User: The target is a GIY-YIG nuclease family protein from Oscillospiraceae: MARTEHQKELLAAYRERPITGAVCAVTDTVSGRTLLLASPNPAGQRNRFQFAVSTDMPLHPAMAADWRAHGGAAFTFTQLETLEKKPDQTDRQFQEELELLRDIWRERLAAEGKEFYR

The starting minibinder is: ERVDAADAGMSPEDVATARYLYERMKELAARFYGISGEEFESLFSEREMRRIYRSDPRARRRLFRRYLRAAAAAR

Structure prediction before any mutation:
């Protein structure tokens, strides 16, 4: 028996769900220094950050001194801007567009006096 | 006479990706710096993008930022 028209519509909608990436910022609230990340999977990136805090292991080696001095709980994870992947983008194209967006955010934040771990 | 070095040794996929990213750069330049597509093209051509596409991604992004700053300053 063929799938119902409703089942076909549900499967099509599921397969066409948009993929959303983000430029993420991990900030030490004590020093104000920030690590910017171009993440095609921000939920996964947030989980990695939460794991780093729970295990008291710096998310990135460049953060180690501040992590040691202030503790992982002093750091925050935010998304500066989201970006939807277009149906005709390859994963490579999407990643590179996220990296372009991250670099623009870095320039804007640097002009405001923000300091970065990298 | 010279063979276009921008396309030398590039797969069709690499050429298509470079063109795609060039259009995204124009969109981002317009969105964040108010640079028209024509203005962007006068400072950073698609052919130049294809030429540098195979370089290190850091070098490519540094050139993009440099051109955006130059275009913004020229406004």
């Amino acid at each position: 028996m063929a799938r119902t028209e409703h089942q076909k519509e549900l499967l099509a909608a599921y397969r066409e769900r948009p993929i959303t990436g983000a430029v993420c910022a991990v900030t030490d609230t004590v020093s104000g220094r920030t690590l910017l990340l171009a993440s095609p999977n921000p939920a996964g990136q947030r989980n990695r950050f939460q794991f780093a805090v729970s295990t008291d292991m710096p998310l990135h080696p460049a953060m180690a001194a501040d992590w040691r001095a202030h503790g992982g709980a002093a750091f925050t994870f935010t998304q500066l801007e989201t970006l939807e992947k277009k149906p005709d983008q390859t994963d490579r194209q999407f990643q590179e567009e996220l990296e372009l967006l991250r670099d623009i955010w870095r320039e804007r934040l640097a002009a405001e006096g923000k300091e970065f771990y990298r | 006479e010279r063979v276009d070095a921008a396309d030398a040794g590039m797969s069709p996929e690499d050429v298509a990706t470079a063109r795609y990213l060039y259009e995204r750069m124009k969109e981002l330049a317009a969105r964040f710096y108010g640079i028209s597509g024509e203005e962007f093209e006068s400072l950073f051509s698609e052919r130049e993008m294809r030429r540098i596409y195979r370089s290190d991604p850091r070098a490519r992004r540094r050139l993009f930022r440099r051109y955006l700053r130059a275009a913004a300053a020229a406004r």

Advisor: Every structure and binding outcome here comes from prediction, not measurement.

User: What does Leu21Tyr + Arg58Lys do to the starting binder?

Advisor: Binder Leu21 rests against target Glu96, while Arg58 has no steady partner on the target. The design ranks worse. The model cannot place it with confidence, so its contacts are unknown, though tyrosine may be too bulky for the leucine's space.

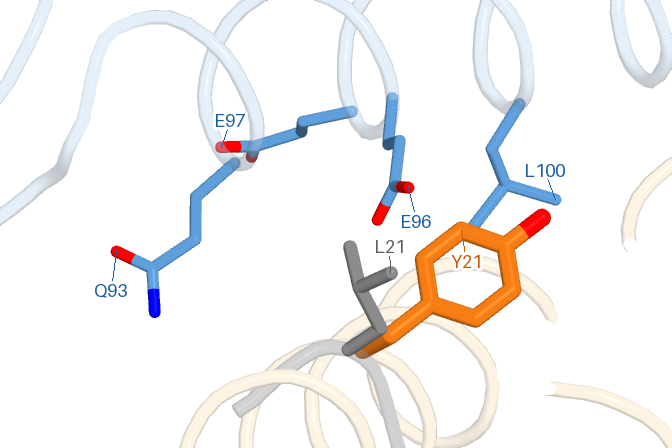
Leu21Tyr is shown near target Gln93, Glu96, Glu97 and Leu100, with the old side chain gray, the new one orange and target residues blue. Dashes in these pictures mark polar contacts in a single prediction; the text counts only contacts that most of the models share.

User: What about Phe32Ile + Leu68Gln?

Advisor: Binder Phe32 lies against target Leu101, Ile104 and Arg108, and binder Leu68 also meets Ile104. Computed binding goes down, and no reliable pose emerges. A smaller side chain at 32 and a polar one at 68 probably cover this hydrophobic patch less well.

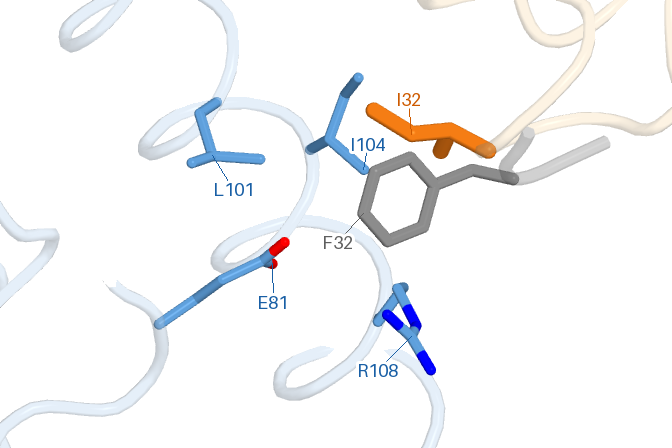
Phe32Ile is overlaid on the earlier pose, near target Leu101, Ile104 and Arg108.

User: How does Glu23Arg + Leu68Trp + Ala71Phe fare?

Advisor: Of these binder residues, only Leu68 steadily touches the target, at Ile104. This design comes out far ahead in the prediction and becomes the running best. Trp68 spans target Asp103 and Ile104, while Arg23 and Phe71 make no steady contact. Elsewhere, binder Glu13 gains a salt bridge to target Arg92, and binder Tyr53 and Arg65 settle against target Glu96 and Arg106, respectively. The broad tryptophan ring plausibly helps, but its effect is not isolated.

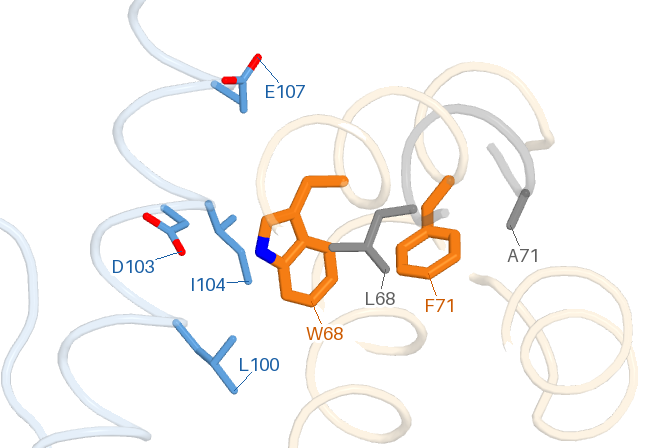
Leu68Trp and Ala71Phe appear with target Leu100, Asp103, Ile104 and Glu107.

User: From that design, what happens with Leu21Lys + Arg24His?

Advisor: Binder Leu21 touches target Glu96 and Leu100, and binder Arg24 forms a salt bridge with target Glu97. The modelled interaction gets much weaker, with no dependable placement. Lysine likely brings charge beside a hydrophobic surface, while the shorter, mostly neutral histidine would struggle to keep the bridge.

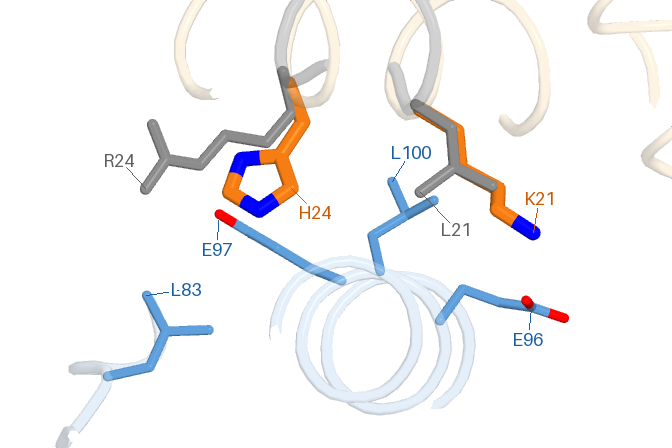
Leu21Lys and Arg24His are overlaid on the earlier pose, beside target Glu96, Glu97 and Leu100.

User: And Arg61Met + Arg69Trp?

Advisor: Binder Arg61 pairs with target Glu96, Glu99 and Asp103, though it sits near the like-charged Arg102. Binder Arg69 pairs with target Glu107. The design ranks far worse, and its pose is uncertain. Removing positive charges that face this acidic helix is the likely cost.

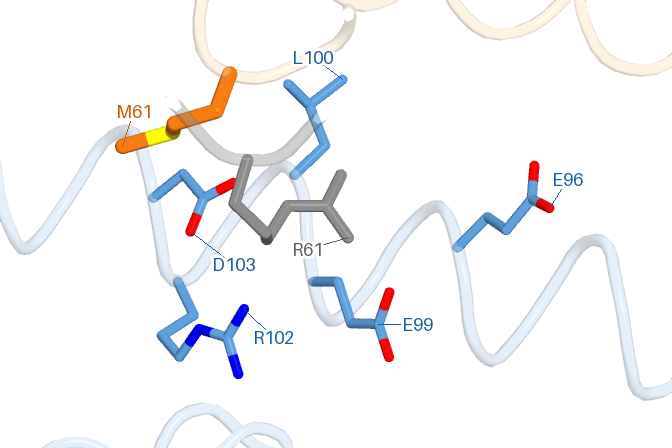
Arg61Met is shown with target Glu96, Glu99, Arg102 and Asp103.

User: What comes of Arg31Glu + Arg60Asn + Trp68Lys?

Advisor: Binder Arg31 and Arg60 form salt bridges with target Glu81 and Glu96, respectively, and Trp68 covers target Asp103 and Ile104. By the model, this design is far less likely to bind. It has no trustworthy pose, but charge reversal at 31, a lost charge at 60 and reduced hydrophobic cover at 68 could each contribute.

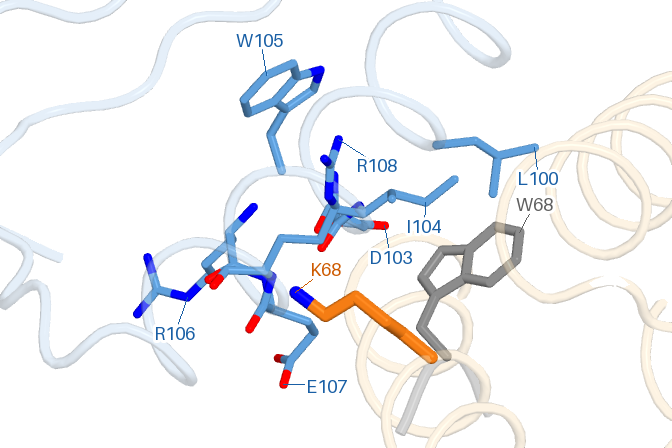
Trp68Lys is overlaid on the earlier pose, near target Asp103, Ile104 and Glu107.

User: How about Leu21Val + Arg24Lys + Leu28Arg?

Advisor: On the target, Glu96 and Leu100 meet binder Leu21, Glu97 pairs with binder Arg24, and Ile104 meets binder Leu28. The design comes out behind in the prediction. Val21 and Lys24 keep the same partners, and Arg28 adds a salt bridge to Glu97 while still touching Ile104. However, binder Arg65 and Trp68 lose their packing against target Asp103. The added bridge may not repay the cost of putting a charge on a hydrophobic patch.

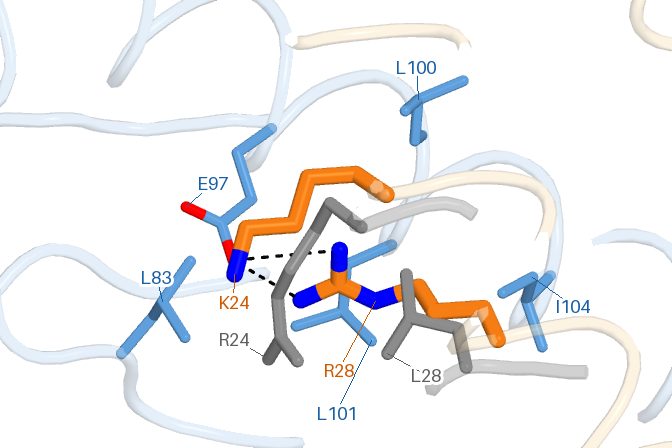
Leu28Arg and Arg24Lys appear with target Glu97, Leu100, Leu101 and Ile104.

User: What does Glu13Asp + Arg24Glu + Arg65Pro do?

Advisor: Binder Glu13, Arg24 and Arg65 form salt bridges with target Arg92, Glu97 and Glu107, respectively, and Arg65 also lies along target Asp103 and Arg106. Computed binding goes down sharply, leaving no clear pose. Glu24 would probably repel Glu97, and proline may disrupt the binder's fourth helix because it cannot donate a backbone hydrogen bond.

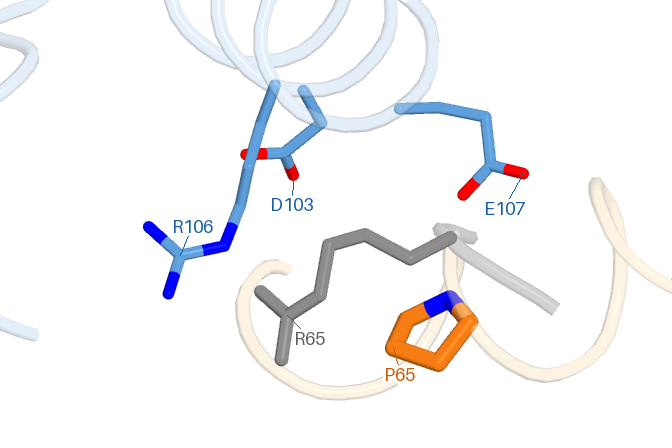
Arg65Pro is shown with target Asp103, Arg106 and Glu107.

User: And Asp14Pro + Arg61Lys + Arg69Tyr?

Advisor: Binder Asp14 pairs with target Arg92, Arg61 with target Glu96, Glu99 and Asp103, and Arg69 with target Glu107. This one ranks far worse, and the model cannot settle on a placement. Lysine preserves the charge at 61, but the other changes remove charged partners and proline may strain the first helix.

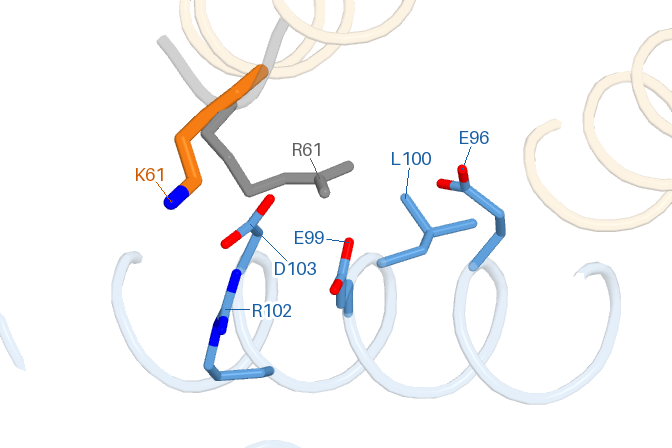
Arg61Lys appears beside target Glu96, Glu99, Arg102 and Asp103.

User: What happens with Leu28Arg + Trp68Leu?

Advisor: Both binder residues touch target Ile104, and Trp68 also reaches target Asp103. The modelled interaction gets much weaker. Arg28 again bridges to target Glu97, and Leu68 touches target Asp103, Ile104 and Glu107, but binder Arg65 and Arg69 lose packing nearby. Both designs with Arg28 fall behind, which suggests that position prefers a hydrophobic residue, though neither tests it alone.

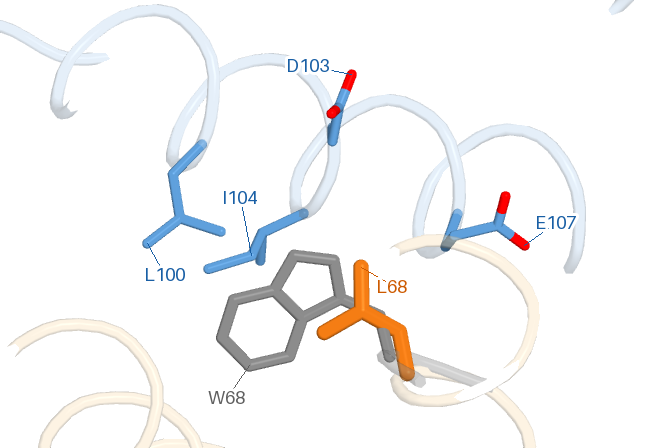
Trp68Leu is shown with target Leu100, Asp103, Ile104 and Glu107.

User: How does Thr17Asn + Trp68Ile fare?

Advisor: Binder Thr17 rests on target Gln93, and Trp68 on target Asp103 and Ile104. Computed binding goes up, making this the running best. Asn17 hydrogen-bonds to Gln93, and Ile68 keeps tryptophan's partners while reaching target Glu107. Some contacts disappear, including binder Glu13's bridge to target Arg92 and binder Phe64's contact with target Leu100. The amide pairing, a better fit at 68, or both may outweigh those losses.

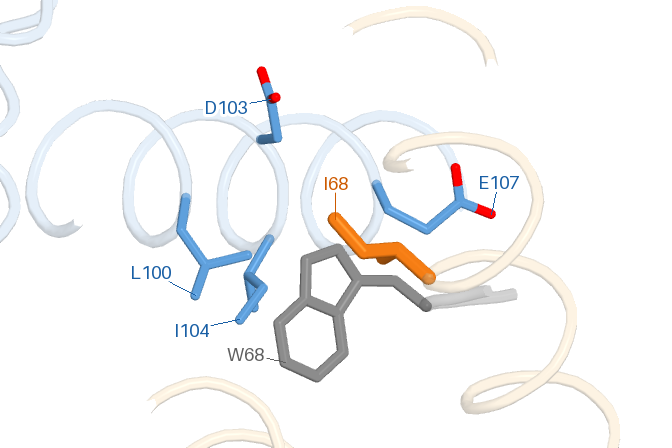
Trp68Ile is shown with target Leu100, Asp103, Ile104 and Glu107.

User: From there, what about Phe32Val + Tyr33Trp + Arg69Trp?

Advisor: Binder Phe32 covers target Leu101, Ile104 and Arg108, Tyr33 meets target Ile104, and Arg69 lies against target Glu107. The design falls far behind in the prediction, with no reliable pose. Valine may leave a gap over the hydrophobic patch, while the tryptophans may crowd their surroundings.

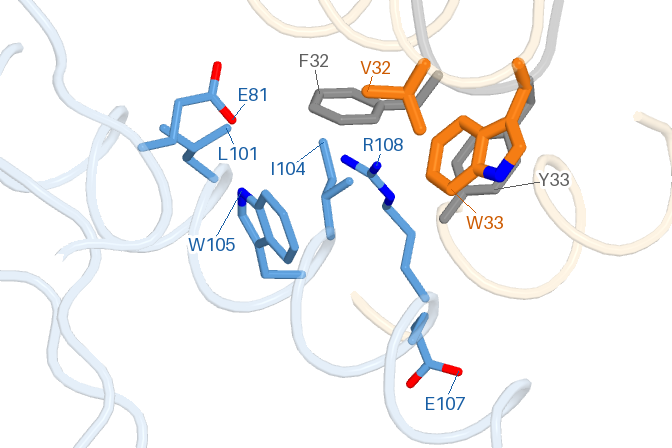
Phe32Val and Tyr33Trp appear with target Leu101, Ile104, Trp105 and Arg108.

User: What comes of Ser42Arg + Ile68Leu?

Advisor: Ser42, in the binder's second helix, has no steady target contact, while Ile68 meets target Asp103, Ile104 and Glu107. The model makes this design far less likely to bind. Arg42 finds no partner, Leu68 retains only Ile104, and binder Asp14 loses its bridge to target Arg92, although binder Tyr20 and Phe64 regain contacts. Isoleucine's shape may suit this spot better, but leucine reaches the same partners as isoleucine in an earlier design, and an effect of Arg42 cannot be excluded.

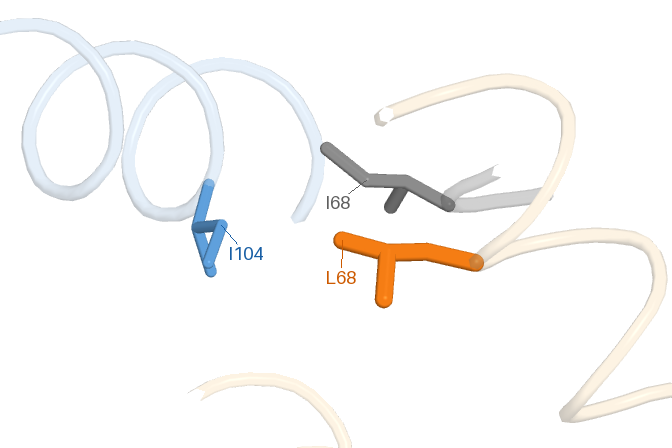
Ile68Leu is shown beside target Ile104, with the old binder overlaid on the new pose.

User: And Arg60Lys + Arg61Met?

Advisor: Binder Arg60 pairs with target Glu96 and binder Arg61 with target Asp103, each near a target arginine. Computed binding drops steeply. Lys60 keeps its salt bridge, whereas Met61 only leans on target Glu99. That points to the lost charge at 61 as the likelier cause, consistent with the earlier design carrying Met61.

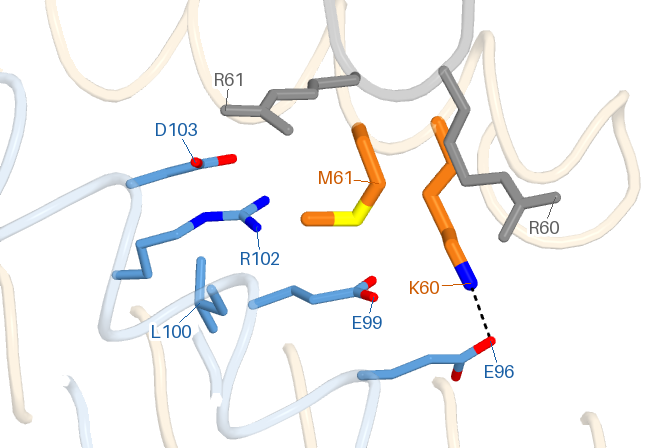
Arg61Met and Arg60Lys appear with target Glu96, Glu99, Arg102 and Asp103.

User: What does Asn17Gln + Tyr20Leu do?

Advisor: Binder Asn17 hydrogen-bonds to target Gln93, while Tyr20 lies against target Gln89 and Gln93 and hydrogen-bonds to the former. The design ranks far worse. Gln17 bonds to the Gln93 backbone and to target Glu96, but Leu20 only touches Gln89, and packing shifts further along the binder's first helix. Losing the aromatic ring may matter, or the longer glutamine may nudge that helix out of position.

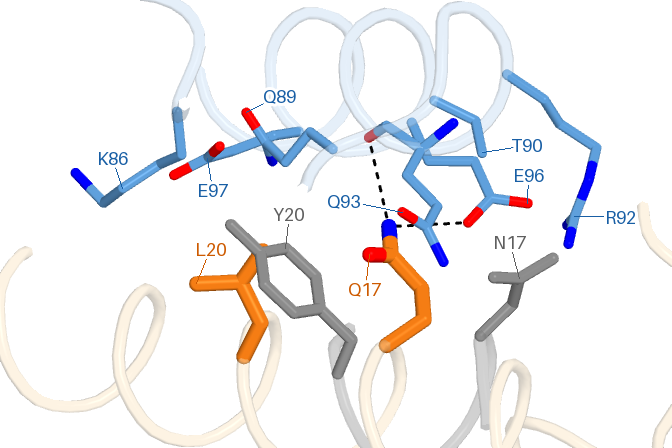
Asn17Gln and Tyr20Leu are shown with target Gln89, Gln93 and Glu96.

User: How about Glu1Met + Ala29Val?

Advisor: Neither Glu1, at the binder's tip, nor Ala29, in its first helix, steadily touches the target. The modelled interaction gets stronger, and this becomes the running best. Neither new residue makes steady contact either, and binder Tyr20 loses its hydrogen bond to target Gln89. The contacts do not explain the gain.

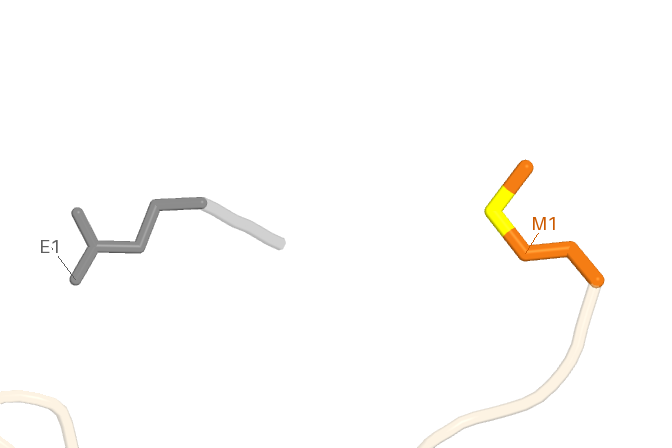
Glu1Met is shown with the old binder overlaid on the new pose and no target residue close enough to draw.

User: Which design is best overall, and what does this target want from a binder?

Advisor: The best carries Glu1Met + Thr17Asn + Glu23Arg + Ala29Val + Leu68Ile + Ala71Phe. It ranks far better than the start, and its predicted interface is confident. Its sequence is: MRVDAADAGMSPEDVANARYLYRRMKELVARFYGISGEEFESLFSEREMRRIYRSDPRARRRLFRRYIRAFAAAR

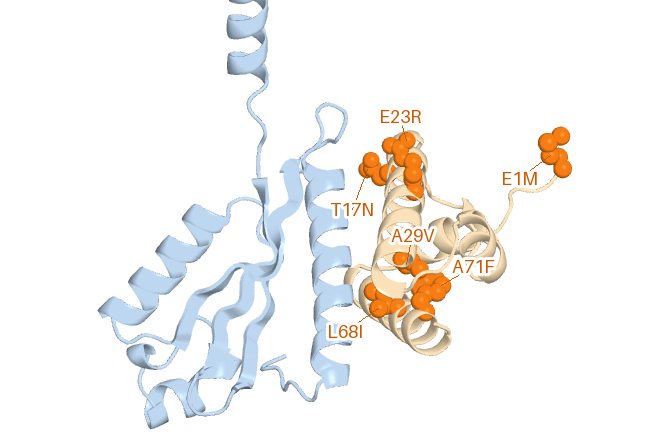
The final complex shows the target in pale blue and the binder in pale orange, with side chains that differ from the start as orange spheres.

The predictions favor a binder whose first and fourth helices cover target Leu100, Leu101 and Ile104 with hydrophobic side chains. Binder Met25, Leu28, Phe32 and Ile68 do this, with Leu21 alongside on target Glu96. At 68, isoleucine and tryptophan appear in improved designs, while changes to glutamine, lysine or back to leucine appear in poorer ones.

Around that patch, they favor positive charges facing the target's acids: binder Arg24, Arg31, Arg60 and Arg61 pair with target Glu97, Glu81, Glu96 and Asp103, respectively. At the polar end, binder Asp14 pairs with target Arg92, Asn17 hydrogen-bonds to target Gln93, Tyr20 lies against target Gln89 and Gln93, and Tyr53 hydrogen-bonds to target Arg92 and Glu96.

The predictions disfavor designs with charges at binder positions 21 or 28, smaller replacements for Tyr20 or Phe32, neutral or acidic replacements for the interface arginines, or prolines in the contacting helices. Because every design combines changes, these preferences for single positions remain inferences.